# Editing a nanobody against a glutaredoxin-like protein

Target, a glutaredoxin-like protein from Trebouxiophyceae: MLVRCAYSAVAASTGGQQRRKLFLYSKEGCHLCDGLKEKIQALLDRAQFMPSPLSDISFEVRDITTEAAWWEAYSLTIPVLTVADPDGSNEVKVPRPSPRISTDRLGQHLEKALESREQET

Starting nanobody, numbered sequentially along the chain: QVQLQESGGGLVQAGGSLRLSCAASGTGVYFLTDGWYRQAPGKERELVASIYEDGSTGYADSVKGRFTISRDNAKNTVYLQMNSLKPEDTAVYYCAVRAIDTETYDEDEVYWGQGTQVTVSS

The two are predicted to dock like this:
């Protein structure tokens, strides 16, 4: 008696991942940019082990010297953080954190910025 | 507090040159990025040139090859050398200085000069 194949539950991945974007506008030689980048990376590394709202974001560093529009917008104010929809639209500045902000407080700051966008109608 | 004093503006004929100066003063601050902005009547203020703490520079396309930003760190003074001036360069020019308090390293500030008029006659 042949046993037919058992039901295979092919775990269908839900559609493509719809991760909101976090952009850091930066430039080589920006010490404040390097400090902020390191804290963000630490938060993202934690989010791999302890799920949080930051587990679902895509982080990208943008070099303002490669695009005239970024240079014009951000040259004197780097580092600048923004959040955007998964397709990169509706980009909004995150309020500037203190250069001395702790990693934990930066995490709360970013989560608040992500929450504020969800509350828009 | 940072104070800025701009100088070097004035009236010049097209094809001429001017050198703007911006002297920054303040205690307990570290100067990061400096820039020159301009605003023509009825237009938004635009970034013209920037100089970073590593000495690298950036320019608006409309002024590349004609304008040069430089800095004397010993004097905390930023310069804008403007050559081959055109009537469309007529504007109020503002220096902007970004600085951070060296004691607290709290949130940095951008400070603005009072503005200096540059008028280029045809």
């Amino acid at each position: 008696m042949l046993v037919r194949c058992a039901y295979s539950a092919v775990a269908a991945s839900t559609g493509g991942q719809q991760r909101r974007k976090l952009f850091l506008y930066s430039k080589e030689g920006c010490h404040l940019c390097d400090g902020l980048k390191e804290k963000i990376q630490a938060l993202l590394d934690r989010a791999q082990f302890m799920p949080s709202p930051l587990s679902d974001i895509s982080f990208e560093v943008r070099d303002i010297t490669t695009e005239a529009a970024w240079w014009e917008a951000y040259s004197l104010t780097i580092p600048v953080l923004t959040v955007a929809d998964p397709d990169g639209s509706n980009e909004v500045k995150v309020p500037r954190p203190s250069p001395r902000i702790s990693t934990d407080r930066l995490g709360q700051h970013l989560e608040k910025a992500l929450e504020s966008r969800e509350q828009e109608t | 507090q940072v104070q800025l004093q701009e100088s070097g503006g004035g009236l010049v004929q097209a094809g001429g040159s001017l050198r703007l100066s911006c002297a920054a003063s303040g205690t307990g601050v570290y100067f990061l990025t400096d820039g020159w902005y301009r605003q023509a009547p009825g237009k938004e203020r635009e970034l013209v040139a920037s100089i970073y703490e590593d000495g690298s520079t950036g320019y608006a396309d409309s002024v590349k090859g004609r304008f040069t930003i430089s800095r004397d760190n010993a004097k905390n003074t930023v310069y804008l050398q403007m050559n081959s001036l055109k009537p469309e360069d007529t504007a109020v020019y503002y220096c902007a200085v970004r600085a951070i308090d060296t004691e607290t390293y709290d949130e940095d500030e951008v400070y603005w000069g009072q503005g200096t008029q540059v008028t280029v006659s045809s």

All structures and binding outcomes here were computed, not measured.

## Round 1

The edits were T33->I + Y52->I + D108->N. Binder T33 rested against target L76, Y52 touched target K27 and hydrogen-bonded to W71 and S75, and D108 grazed target L32 and R96. When these edits were introduced, predicted binding declined sharply, and the starting design stayed. The variant had no reliable placement on the target. Losing the tyrosine ring may have mattered, but the edits could not be separated.

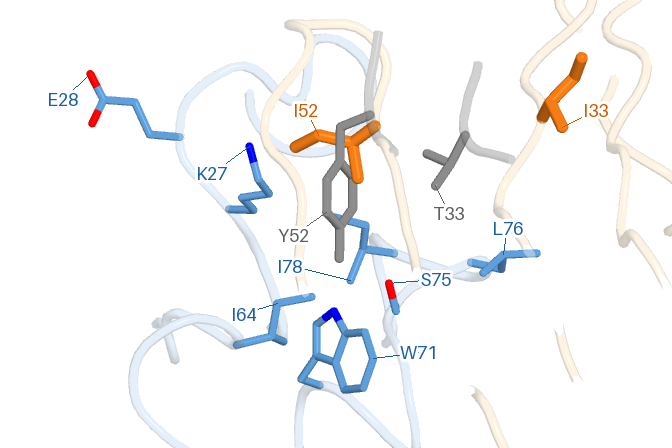
Y52->I and T33->I laid onto the earlier pose near target K27, W71, S75 and L76, with old side chains gray, new ones orange and target residues blue. These views use one predicted model apiece and draw its polar contacts as dashes; only those that persist from model to model count as bonds in the text.

## Round 2

G35->I added a branched side chain in CDR1, where glycine just reached target L76. In the model it appeared to impair binding severely, and it was dropped. No convincing complex emerged, possibly because the glycine had been leaving room for L76.

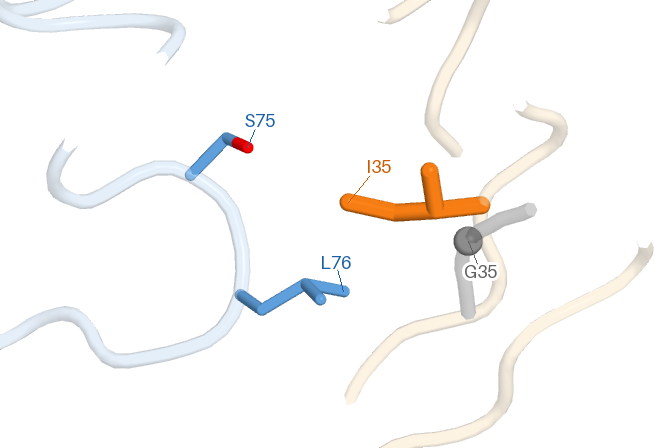
G35->I beside target S75 and L76.

## Round 3

G35->N put a polar amide at the same spot by target L76. With it, the binder was predicted to grip far worse, so glycine stayed. The pose was again uncertain. Since greasy and polar replacements fared alike, the likely problem was space or backbone geometry.

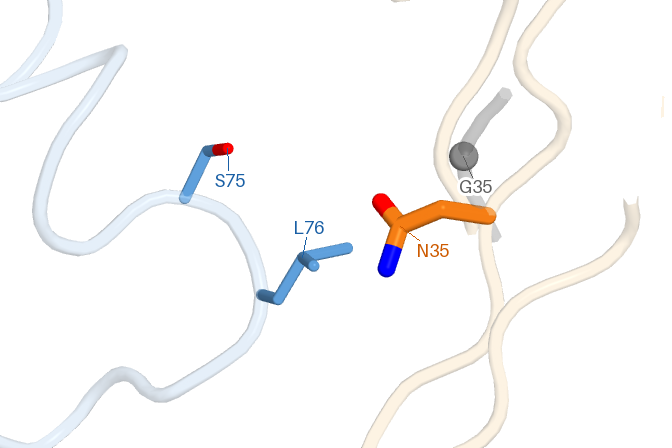
G35->N beside target S75 and L76.

## Round 4

G58->E placed an acid in CDR2, where glycine lightly touched target W71. In this variant the predicted hold was weaker, and the edit was discarded. There was no dependable pose to inspect, but a carboxylate may sit poorly against the indole ring.

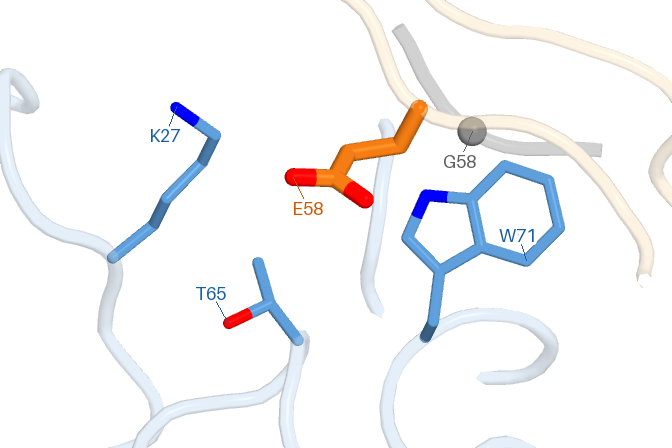
G58->E near target K27, T65 and W71.

## Round 5

V110->W enlarged a CDR3 residue that brushed target L76 and T77. Predicted binding was badly impaired, and valine was retained. The binder found no settled position, perhaps because tryptophan was too bulky for that edge.

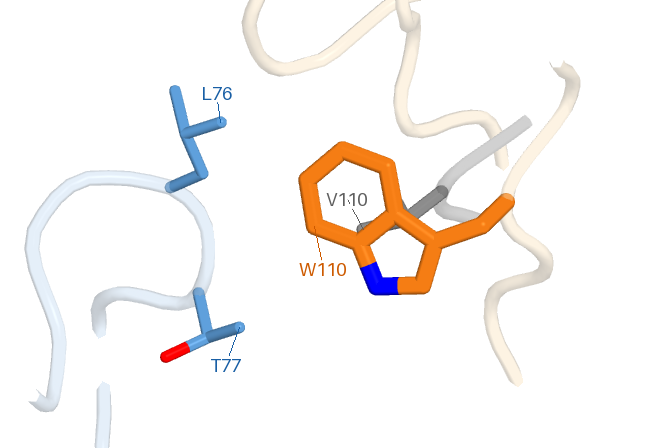
V110->W next to target L76 and T77.

## Round 6

G58->D brought a shorter acid to the glycine beside target W71. Once it was introduced, modelled binding declined, leaving the starting design in place. As with glutamate, the pose was unreliable. Either the charge or the loss of glycine could have been responsible.

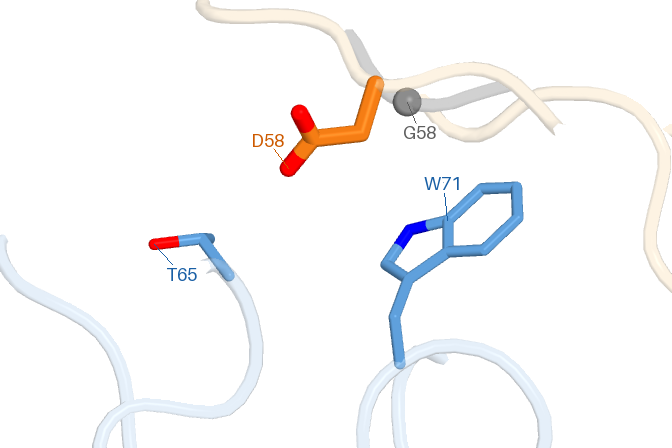
G58->D near target T65 and W71.

## Round 7

D108->A trimmed a CDR3 acid that made only glancing contact with target L32 and R96. It appeared to enhance modelled binding, and this became the best design so far. Alanine still grazed L32, while binder E53 gained a hydrogen bond to target H31. The aspartate had formed no salt bridge, so it may have paid for lying near a leucine with little in return.

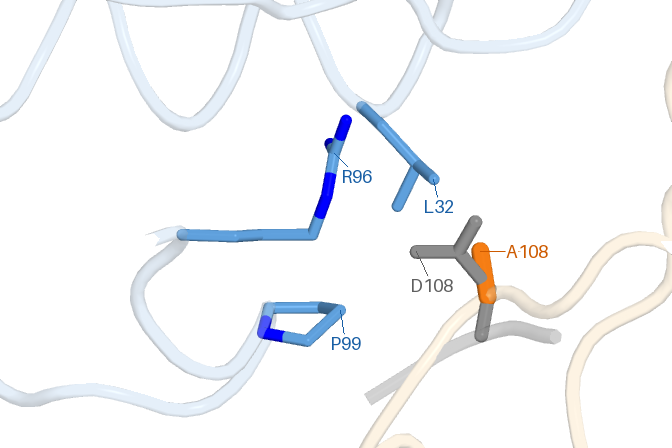
A close-up of D108->A with target L32, R96 and P99.

## Round 8

E107->Q neutralized a CDR3 glutamate that, in the best design so far, formed a salt bridge with target R96. The binder was predicted to grip worse, and the edit was not kept. No trustworthy pose remained. Glutamine is nearly the same shape, so the missing charge was the probable cause.

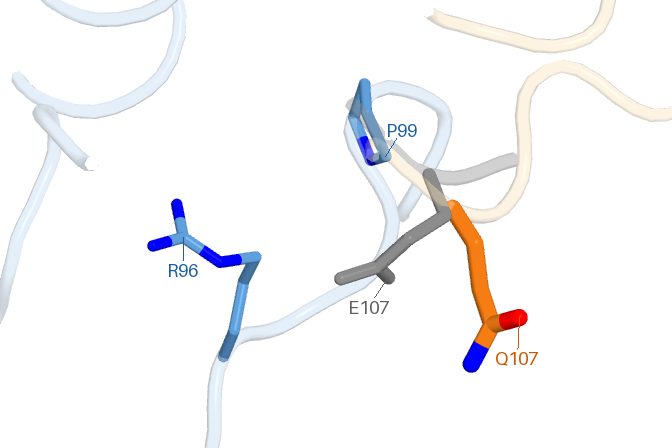
E107->Q near target R96 and P99.

## Round 9

The edits were Y52->V + D54->N + R98->G. Binder Y52 touched target K27 and hydrogen-bonded to W71 and S75, and D54 paired with K27. Binder R98 lay against target L76 and T77 and bonded to the backbone of L76 and I78, close to the positive R96. The predicted hold was essentially unchanged, and the edits were not carried forward.

The pose shifted. V52 skimmed target G29, C30 and I78, N54 bonded to the G29 backbone, and G98 only brushed L76. Binder S50 lost target W71 and S75, while binder L32, I100 and Y105 picked up target T77, R96 and S98, respectively. These gains, perhaps with relief of charge repulsion, may have offset the losses.

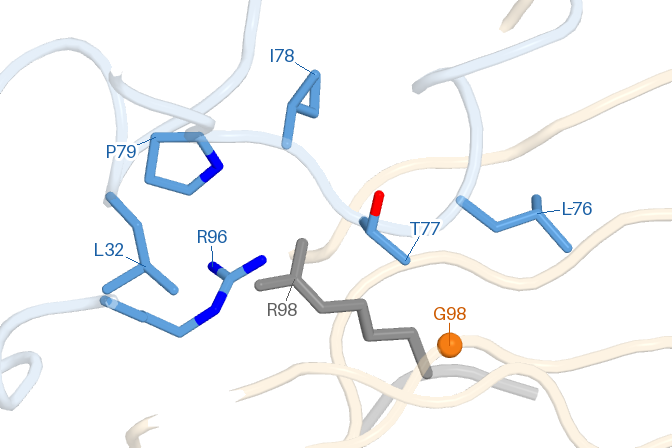
R98->G among target L76, T77, I78 and R96.

## Round 10

Y52->F + D106->E + V110->T altered the tyrosine bonded to target W71 and S75, an aspartate skirting target S98, P99 and R100, and the valine by target L76 and T77. Predicted binding was heavily impaired, and the set was dropped. With no credible complex, the contacts could not show which edit was responsible.

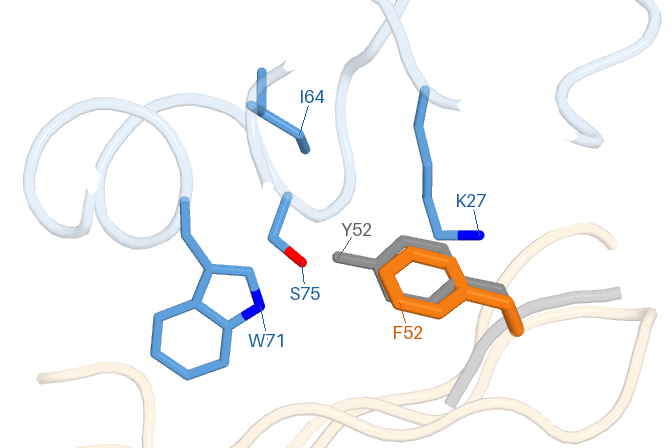
Y52->F laid onto the earlier pose, with target K27, I64, W71 and S75.

## Round 11

Y105->S removed a CDR3 ring that leaned on target R100. With this edit in the best design so far, computed binding fell steeply, so tyrosine stayed. The pose was poorly defined. An aromatic ring can lie along an arginine side chain, and serine was probably too small to do that job.

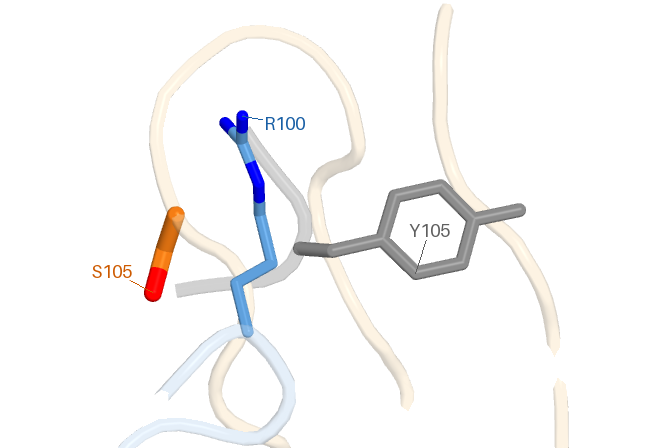
Y105->S laid onto the earlier pose beside target R100.

## Round 12

S56->Y replaced a CDR2 serine that hydrogen-bonded to target K27. It appeared to damage modelled binding greatly and was set aside. The binder could not be placed with confidence. The larger ring may have forfeited that bond and crowded the lysine.

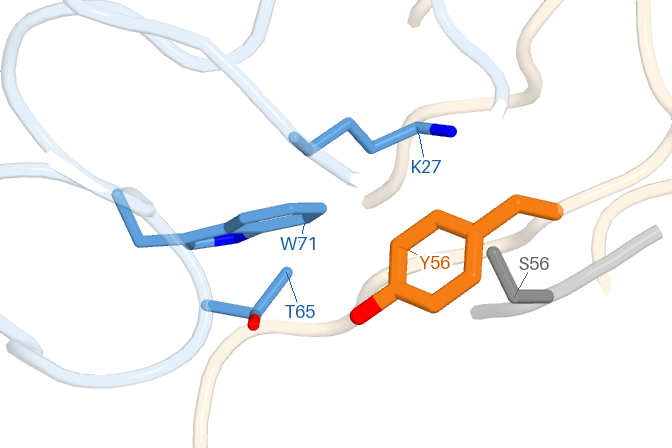
S56->Y near target K27, T65 and W71.

## Round 13

The edits were D34->E + Y52->F + D106->E. Binder D34 grazed target L76, Y52 touched K27 and bonded to W71 and S75, and D106 skirted target S98 through R100. This binder was predicted to grip far better, and it became the best design so far.

F52 nestled among target K27, I64, W71, S75 and I78, and E106 hydrogen-bonded to target S98, including through its backbone. E34 made no lasting contact. Binder L47 and A60 gained packing against target E72 and W71, respectively, while S50 lost its bond to S75. Two of these edits had also appeared in round 10, suggesting that V110->T hurt there, that D34->E helped here, or both.

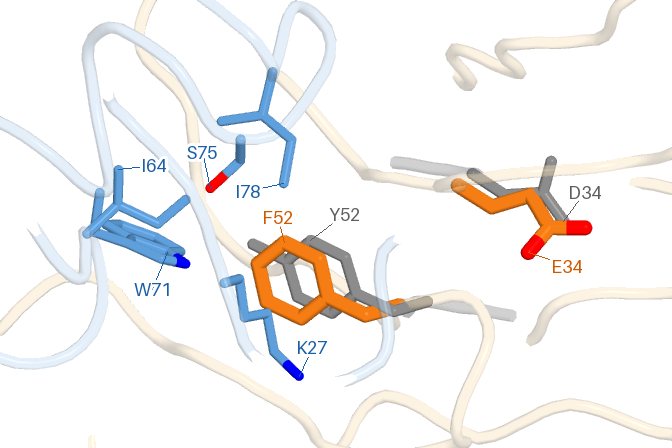
Y52->F and D34->E, with target K27, I64, W71, S75 and I78.

## Round 14

F52->Y restored the hydroxyl to the ring seated among target K27, I64, W71, S75 and I78. In this variant the predicted hold was much weaker, and phenylalanine was kept. Tyrosine still touched K27 and bonded to S75, but lost I64, W71 and I78. Binder S50 regained its S75 bond, yet its packing on W71 disappeared, as did that of binder L47 on target E72. This reversal isolated position 52: the hydroxyl probably kept the ring from settling into a largely hydrophobic pocket.

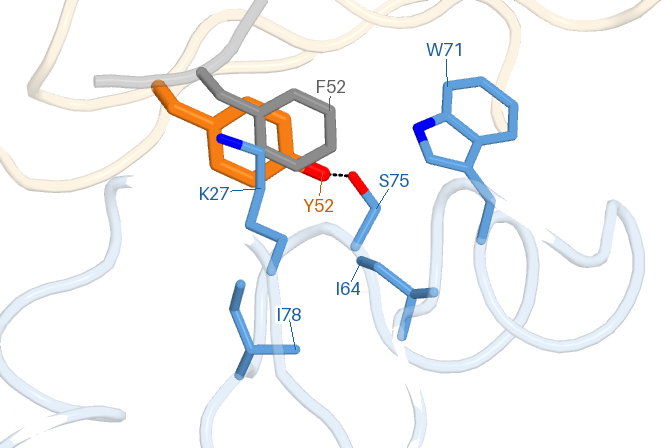
F52->Y amid target K27, I64, W71, S75 and I78.

## Round 15

E53->D + S56->G + Y105->K changed three contact residues: binder E53 hydrogen-bonded to target H31, S56 bonded to K27, and Y105 lay against R100. Predicted binding was severely impaired, and none was adopted. No clear pose emerged. A shorter acid, a missing hydroxyl and a lysine facing an arginine were all plausible costs.

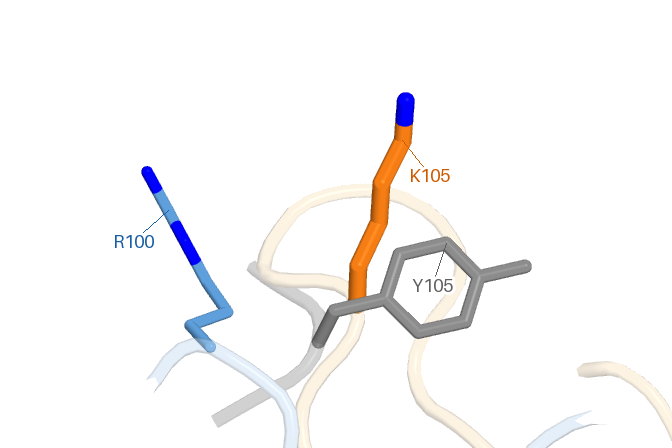
Y105->K laid onto the earlier pose beside target R100.

## Round 16

R98->Q took the charge off a CDR3 residue that touched target T77 and bonded to the L76 and I78 backbone while sitting near target R96. When it was introduced, predicted binding improved, making this the best design so far. Glutamine kept the I78 bond and rested against L76, and binder Y105 gained contact with target L32 and P99. The amide probably preserved a useful hydrogen bond while ending the repulsion from R96.

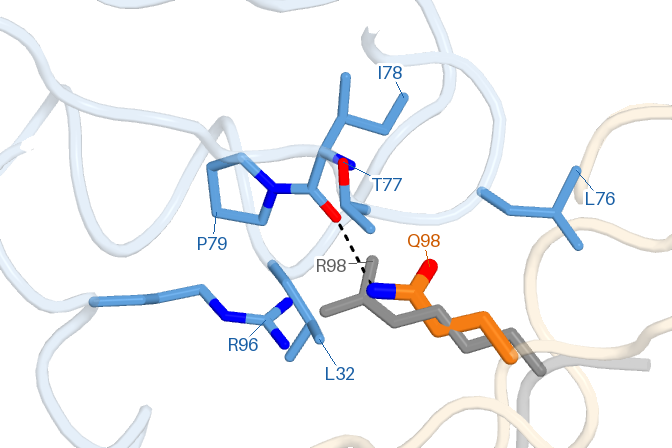
R98->Q among target L76, T77, I78 and R96.

## Round 17

E53->R reversed the charge of the CDR2 residue that lay against target H31 and bonded to its side chain and backbone. It appeared to impair modelled binding, and glutamate stayed. Arginine found no steady partner, and binder L32 lost contact with target L32. H31 seemingly needed a hydrogen-bond acceptor, which arginine could not supply.

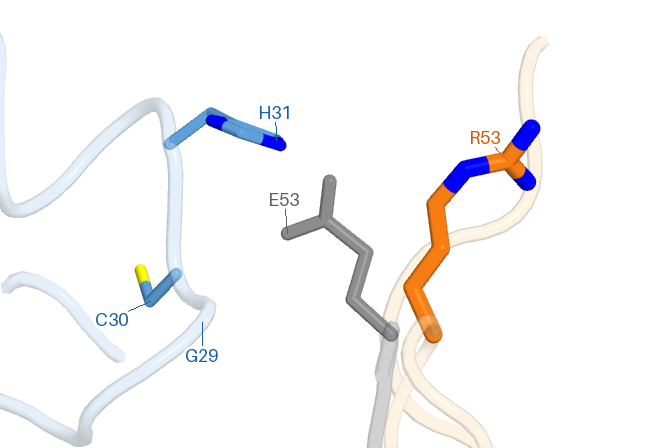
E53->R near target G29, C30 and H31.

## What this target wants

The best design overall came from round 16 and carried D34->E + Y52->F + R98->Q + D106->E + D108->A. It had a confidently modelled interface and was predicted to bind far better than the start.

Final nanobody: QVQLQESGGGLVQAGGSLRLSCAASGTGVYFLTEGWYRQAPGKERELVASIFEDGSTGYADSVKGRFTISRDNAKNTVYLQMNSLKPEDTAVYYCAVQAIDTETYEEAEVYWGQGTQVTVSS

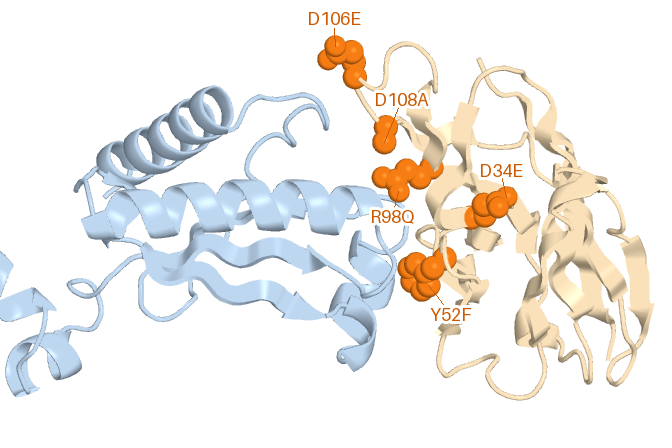
The final complex, with the target pale blue, the binder pale orange and side chains changed from the start as orange spheres.

The predictions favor a hydrophobic core, with phenylalanine at binder position 52 against target I64, W71 and I78. Binder L47, S50 and A60 also covered W71, while T33, Y37 and V110 surrounded target L76. Position 98 did best with a neutral amide that could reach the I78 backbone.

Around that core, they favor partners for the target's polar and basic residues: binder E53 for H31, D54 and a small S56 for K27, and aromatic Y105 for R100. Binder E106 also formed a salt bridge with R100 in the final model, although its contribution was never isolated. Glutamate was preferred to glutamine at 107, though its bridge to R96 was absent from the final model. At 108, alanine outperformed aspartate.

The predictions argue against replacing binder G35, placing acids at 58, adding bulk at 56 or 110, and shrinking 105. They also disfavor a hydroxyl on the ring at 52, and arginine facing target H31 or R96.